User: How can a binder grip a site where charged and polar loops, which water already solvates well, surround nonpolar side chains on strands? My target is the YrdC-like domain of Bacillus subtilis threonylcarbamoyl-AMP synthase, and my binder is a nanobody.

Target sequence: DPQIAQAAALLRENEVVAFPTETVYGLGANAKNTDAVKKIYEAKGRPSDNPLIVHIADISQLEDLTGPAPEKAKTLMKRFWPGALTLILPCKPDALSPRVTAGLETVAIRMPDHPLALALIRESGLPIAAPSANLSGKPSPTKAEHVAHDLDGRIAGIVDGGPTGIGVESTVLSCADDIPVLLRPGGI

Starting nanobody: QLQLVESGGGLVQAGGSLRLSCTASGSVVEQGWFRQGPGKEREFVAYINLRSGSIYYADSVKGRFTISRDNAKNTLYLQMNSLKSEDTAVYYCAAEGRYSDGGEVWGKGTRVTVSS

In silico complex, binder last:
Amino acid sequence: DPQIAQAAALLRENEVVAFPTETVYGLGANAKNTDAVKKIYEAKGRPSDNPLIVHIADISQLEDLTGPAPEKAKTLMKRFWPGALTLILPCKPDALSPRVTAGLETVAIRMPDHPLALALIRESGLPIAAPSANLSGKPSPTKAEHVAHDLDGRIAGIVDGGPTGIGVESTVLSCADDIPVLLRPGGI
Amino acid sequence: QLQLVESGGGLVQAGGSLRLSCTASGSVVEQGWFRQGPGKEREFVAYINLRSGSIYYADSVKGRFTISRDNAKNTLYLQMNSLKSEDTAVYYCAAEGRYSDGGEVWGKGTRVTVSS
Repeated sequence: DPQIAQAAALLRENEVVAFPTETVYGLGANAKNTDAVKKIYEAKGRPSDNPLIVHIADISQLEDLTGPAPEKAKTLMKRFWPGALTLILPCKPDALSPRVTAGLETVAIRMPDHPLALALIRESGLPIAAPSANLSGKPSPTKAEHVAHDLDGRIAGIVDGGPTGIGVESTVLSCADDIPVLLRPGGI
Repeated sequence: QLQLVESGGGLVQAGGSLRLSCTASGSVVEQGWFRQGPGKEREFVAYINLRSGSIYYADSVKGRFTISRDNAKNTLYLQMNSLKSEDTAVYYCAAEGRYSDGGEVWGKGTRVTVSS
């Protein structure tokens, strides 16, 4: 798909690209590059303290990002990814931009259940940090035209996957320790 | 799931005051107020970034509205003074949680009517 190839090239060039997920459009950037992540906040028009969820398309991407996952985390990945489950895992030192982790020693990771999101992440070869693709103070977008209306001229590209739903956010479990801790109930 | 419950709307005379409340069911890092007047698009009123403490107001409400937060009650307030007929709207609370991946969460809104 030429759209995916073009968007993946922009991500590898540390540019920001909006893309669909099963909930809303996300505004993605190379999670390893601080300048790329800063462009997310520049496009949204405000600073943020919120740690970003890192999106992956393949379990093998975890090798460079996290320490060894607990057995229960591996079971959860096998059962629920791709899907609406976000896992908090230990983060390898210097694996990601500190703007993504917000100064924490853990990282929030999800494999999204959307074919265009997975294809984009896979083609880019990158872990992708992505909050919702809205201008601050505006509703979160569910269509590419909403993203274009709010953010055109501020970002390098938009992957048009058609309408998304206004969905339930992912469930967030911390697996930084041996016993998982539910931090936010969500879709599963 | 993060949920927001607004209260405090009602009918008030021009020049009067009203205080809106918005209680969040979970941890939030950003929270604000938006409104939609008759025949208008939803517009920004005020918001707070909870980590930095930064507070922002729309020009139309500066000096008249005050946003504040009781962190112990997980509740955002909007004190609205010197109300004008132009302030008539449904007021919505919005918030974003620590690991938001579905965008901002919105309350159902609370109706404010300013009569002359």

Model: In general, a binder has to cover nonpolar surface while giving new partners to the polar groups it buries. Every structure and outcome here is computed, and none comes from measurement. Numbering is sequential along each chain, with no antibody scheme.

User: What does D101Y/G103S do to the starting nanobody?

Model: Predicted affinity is about the same. Neither design can be placed reliably on the target, so there are no contacts to interpret. The start remains the running best.

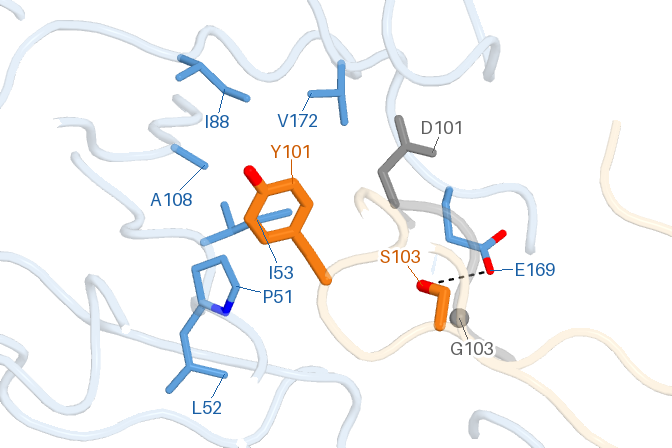
D101Y/G103S near target Ile53, Ile88 and Glu169, with the old binder laid onto the new pose, old side chains gray, new ones orange and target residues blue. These views use one predicted model apiece and draw its polar contacts as dashes; the discussion ignores those that don't recur across predictions.

User: And the single replacement G97R?

Model: It is predicted to bind better and becomes the running best. The nanobody now has a defined pose, in which its Arg97 hydrogen-bonds through the backbone to target Asn50 and lies against target Arg184 despite their like charges. Removing a flexible glycine may matter as much as adding arginine.

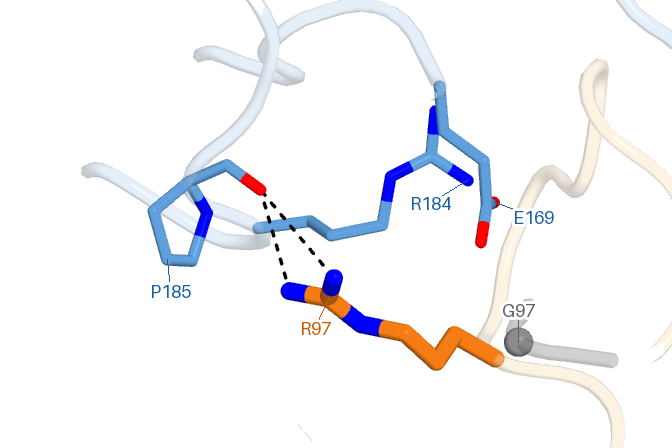
G97R beside target Glu169, Arg184 and Pro185.

User: What happens on adding D101E/G102I?

Model: The pair is predicted to stabilize the complex and is carried forward. Binder Glu101 keeps the aspartate's salt bridges to target Arg110 and Arg184 and its hydrogen bonds to Ser170, while binder Ile102 keeps the backbone bond to target Ser140. Both new residues add packing and backbone hydrogen bonds with target Glu169. That closer fit may explain the gain, though neither replacement can be credited alone.

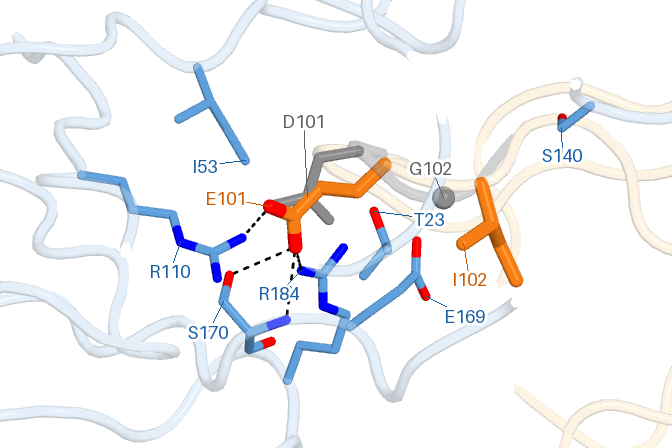
D101E/G102I with target Arg110, Ser140, Glu169 and Arg184.

User: How does N49Q/Y99V fare?

Model: Predicted affinity is probably lower, so the running best stands. Binder Gln49 adds contacts with target Pro47 and Ser48. However, binder Tyr99 lay against target Pro51, Ile53, Ile88, Ala108 and Val172, and valine gives up Pro51, Ile88 and Val172 while gaining Leu52. Poorer filling of this nonpolar pocket is a plausible cost.

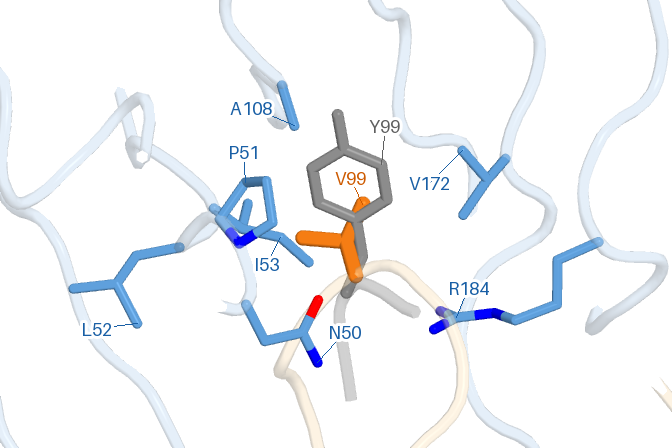
Y99V among target Pro51, Leu52, Ile53 and Val172.

User: What about reversing a charge with R97E?

Model: Predicted binding is essentially unchanged, and Arg97 stays. In the running best it forms a salt bridge with target Glu169, besides touching Asn50 and Arg184. Glutamate loses all this and sits near the like charge of Glu169. The contacts do not explain why that is tolerated.

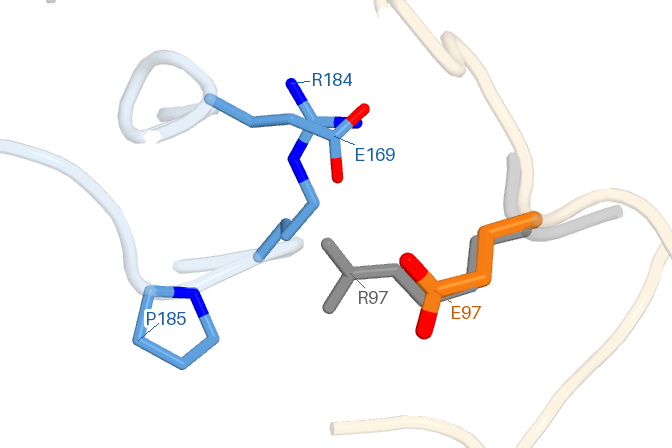
R97E near target Glu169, Arg184 and Pro185.

User: And R98I, next door?

Model: Predicted affinity is higher, making this variant the running best. Binder Arg98 offered only a backbone hydrogen bond to target Arg184. Isoleucine keeps it and also rests against target Pro51, whose nonpolar ring probably suits a hydrocarbon neighbor better than a charged one.

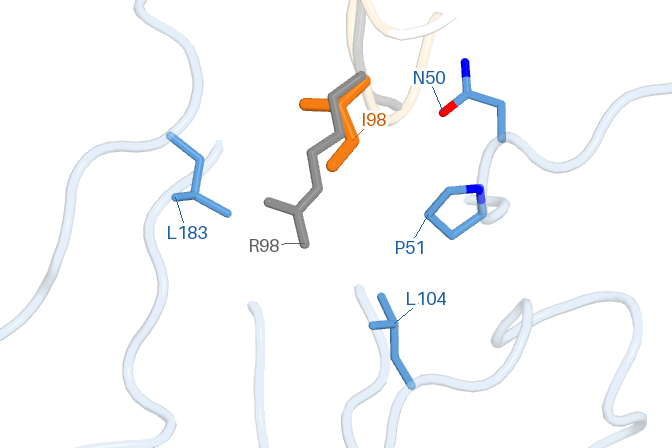
R98I with target Asn50, Pro51 and Leu104.

User: What does R97D do from there?

Model: It is predicted to destabilize the complex greatly and is dropped. Aspartate only grazes target Asn50, losing the arginine's backbone bond there and its contacts with Glu169 and Arg184. Binder Glu41 also loses its salt bridge to target Lys138. Since glutamate was tolerated, charge alone is an unlikely cause. The shorter side chain may matter, or the absence now of the neighboring binder Arg98.

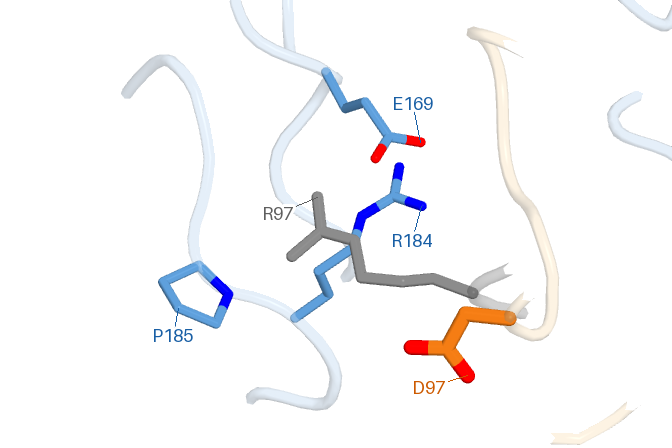
R97D beside target Glu169, Arg184 and Pro185.

User: How about N49L?

Model: This variant is predicted to bind slightly better and becomes the running best. Binder Asn49 touched target Asp49, and leucine reaches Ser48 as well. A little more coverage of that target loop would fit the small gain.

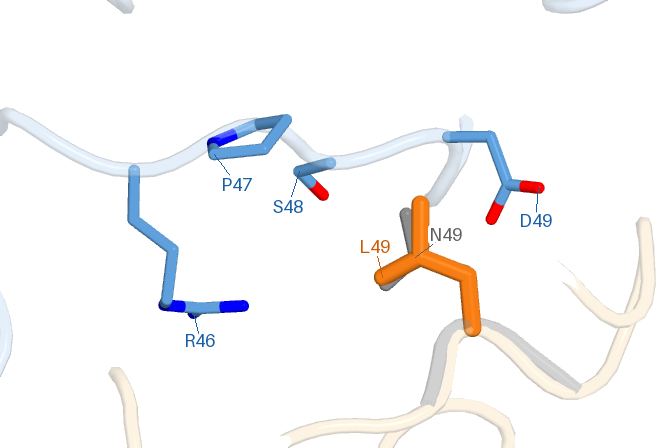
N49L along target Arg46, Pro47, Ser48 and Asp49.

User: What comes of V29Y?

Model: Predicted affinity hardly moves, so Val29 is retained. Tyrosine keeps the valine's contact with target Asn50 and adds Pro51, but binder Arg51 loses its own contact with that proline and its hydrogen bond to target Asp49. Gains and losses may cancel.

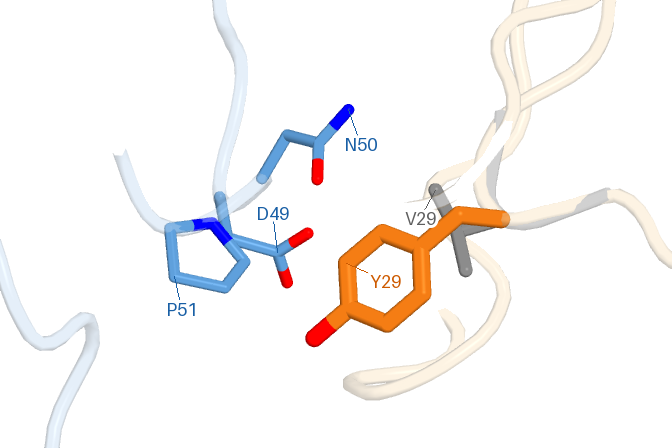
V29Y near target Asp49, Asn50 and Pro51.

User: And Y56W/S100L together?

Model: They are predicted to bind worse and are not kept. Binder Trp56 lies against target Pro47 just as tyrosine did. Binder Leu100, like the serine, makes only glancing contacts, while its neighbors Glu101 and Ile102 lose their backbone hydrogen bonds to target Glu169. This variant alone cannot show which replacement is responsible.

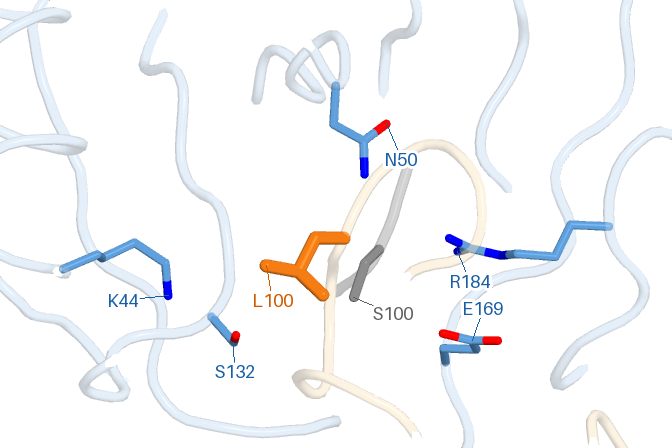
S100L with target Lys44, Asn50, Ser132 and Glu169.

User: What does S100L do by itself?

Model: Predicted affinity is again lower, so this replacement suffices for a loss, and Ser100 stays. Leucine brushes target Lys44, Asn50, Pro131 and Ser132 without packing firmly, and the same backbone bonds to Glu169 disappear. Its bulk seems to displace the binder loop for little return.

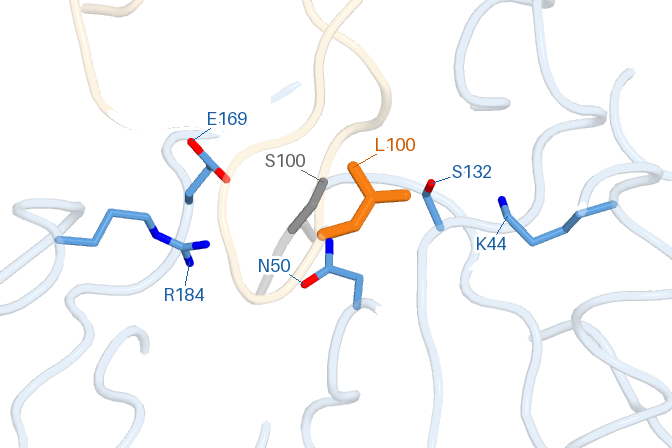
S100L near target Lys44, Ser132, Glu169 and Arg184.

User: What is the effect of E30W?

Model: It is predicted to destabilize the complex and is set aside. Binder Glu30 forms a salt bridge with target Arg46 and hydrogen-bonds to Ser48 and the backbone of Asp49 and Asn50. Tryptophan merely leans on Arg46. This target loop appears to prefer a carboxylate, which can accept hydrogen bonds, to a large ring.

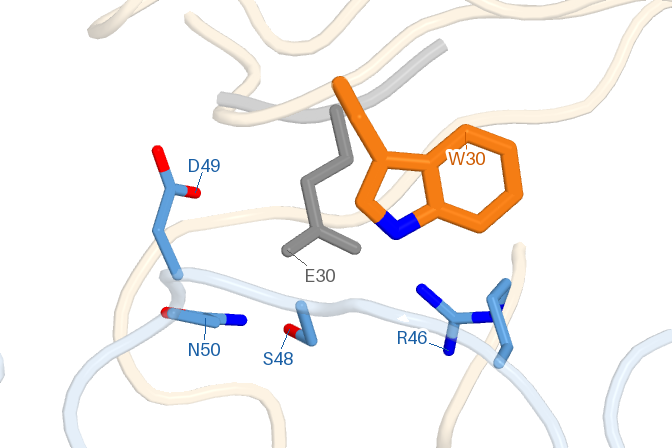
E30W beside target Arg46, Ser48, Asp49 and Asn50.

User: How does Y99Q/S100D compare?

Model: It is predicted to bind worse, leaving the running best unchanged. Binder Gln99 retains most of the tyrosine's contacts but misses target Ile88 and puts a polar amide in nonpolar surroundings. Binder Asp100 gains hydrogen bonds to target Ser132, yet the backbone bonds to target Glu169 are lost, as with Leu100. Either replacement could be the cause.

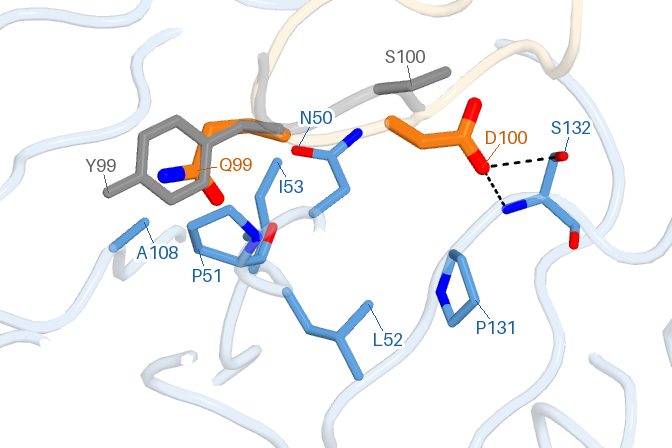
Y99Q/S100D among target Pro51, Ile53, Ala108 and Ser132.

User: And I98M?

Model: Predicted binding stays level, and Ile98 remains. Methionine preserves both the contact with target Pro51 and the backbone bond to target Arg184, which suggests that this position accepts nonpolar side chains of different shapes.

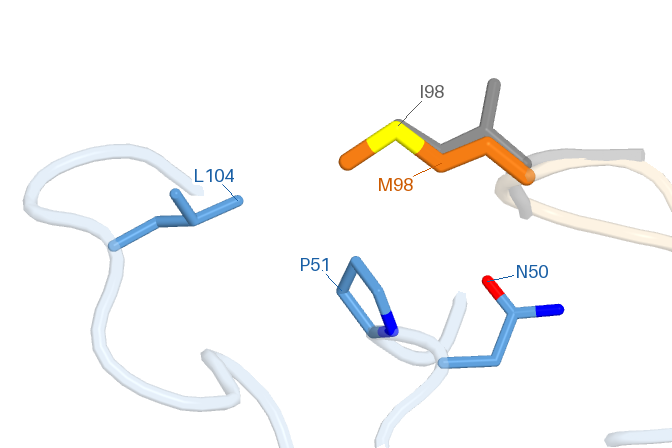
I98M with target Asn50, Pro51 and Leu104.

User: What about L49Y/Y99M?

Model: Predicted affinity is lower, and neither replacement is carried forward. Binder Tyr49 trades the leucine's contacts with target Ser48 and Asp49 for hydrogen bonds to Arg46 and Pro47, while binder Glu30 loses its bonds to that loop's backbone. Binder Met99 occupies the pocket but no longer reaches target Val172. The loss could arise at either place.

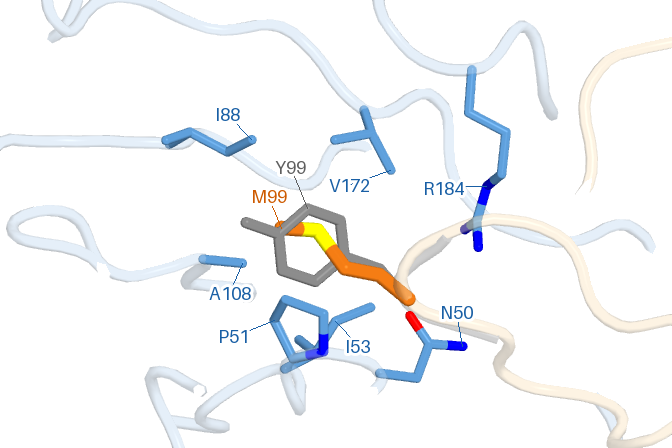
Y99M among target Pro51, Ile53, Ile88 and Val172.

User: What happens with L49N/Y99I?

Model: This variant is predicted to bind far worse and is discarded. Binder Asn49 gives up target Ser48, while binder Ile99 touches the same target residues as tyrosine. Asparagine and leucine differed only slightly before, so suspicion falls on Ile99. Its branched shape may fit poorly, though its contacts do not explain so large a drop.

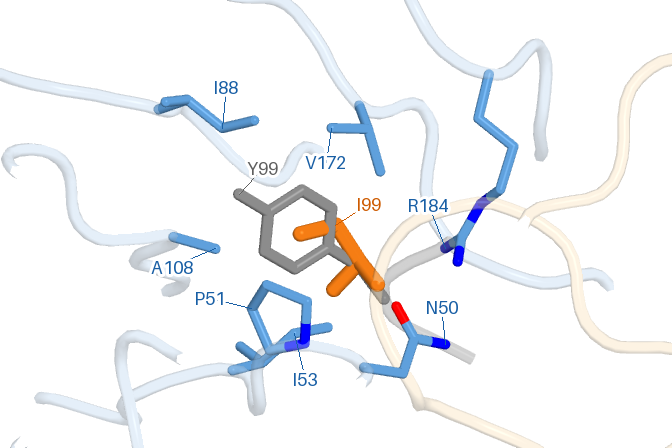
Y99I with target Ile53, Ile88, Ala108 and Val172.

User: And Y99F/G103T?

Model: The pair is predicted to destabilize the complex severely, so the running best holds. Binder Phe99 keeps the tyrosine's contacts. Binder Thr103 exchanges the glycine's backbone bond to target Ser132 for contacts with Asn134, Lys138, Pro139 and Ser140, and binder Ile102 loses its bond to Ser140. The loop may be pushed out of position, but a role for the missing tyrosine hydroxyl cannot be excluded.

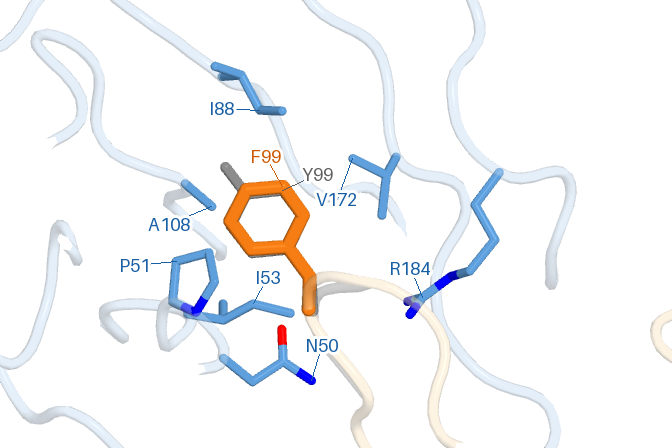
Y99F among target Pro51, Ile53, Ile88 and Ala108.

User: What does G103I do alone?

Model: Predicted affinity is much lower, and Gly103 stays. Isoleucine presses against target Asn134, Pro139 and Ser140, and its backbone bonds to Ser140 in place of Ser132. Binder Ile98 and Ile102 lose their backbone bonds to target Arg184 and Ser140, respectively. A branched side chain here probably distorts the loop, which could also account for the Thr103 variant.

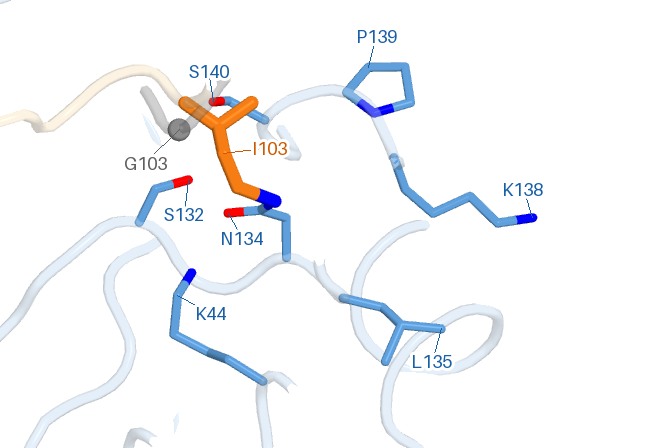
G103I beside target Ser132, Asn134, Pro139 and Ser140.

User: Which design is best overall?

Model: The one carrying N49L/G97R/R98I/D101E/G102I. It is predicted to bind far better than the start, with moderate confidence in the modelled interface.

Final nanobody: QLQLVESGGGLVQAGGSLRLSCTASGSVVEQGWFRQGPGKEREFVAYILLRSGSIYYADSVKGRFTISRDNAKNTLYLQMNSLKSEDTAVYYCAAERIYSEIGEVWGKGTRVTVSS

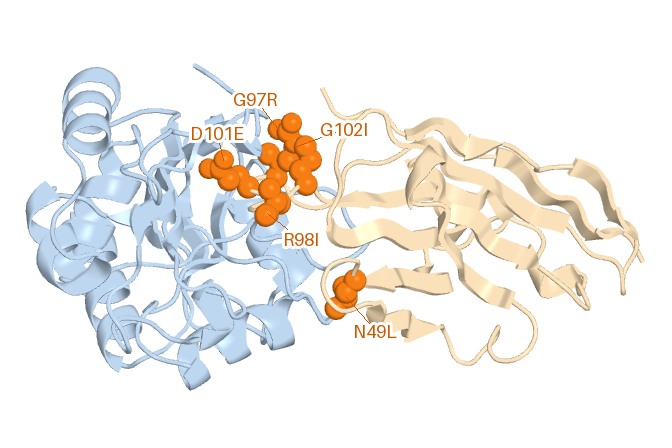
The whole final complex, with the target pale blue, the binder pale orange and side chains that differ from the start as orange spheres.

User: What does this target want from a binder?

Model: The predictions favor an interface carried by binder residues 97 to 103, whose backbone hydrogen-bonds to target Asn50, Ser132, Ser140, Glu169 and Arg184. They favor arginine at 97, although glutamate is tolerated in an earlier background, and isoleucine or methionine at 98 against target Pro51. Tyrosine at 99 fills the nonpolar pocket, and every variant replacing it fares worse, or probably so, though always alongside another replacement. Glu101, facing target Arg110 and Arg184, is favored together with Ile102.

Along the target loop from Arg46 to Asn50, the predictions favor a carboxylate at binder position 30 and, slightly, leucine at 49. They argue against tryptophan at 30, aspartate at 97, leucine in place of the small Ser100, and branched side chains in place of Gly103. At those last two positions, added contacts appear not to repay the backbone hydrogen bonds they disrupt.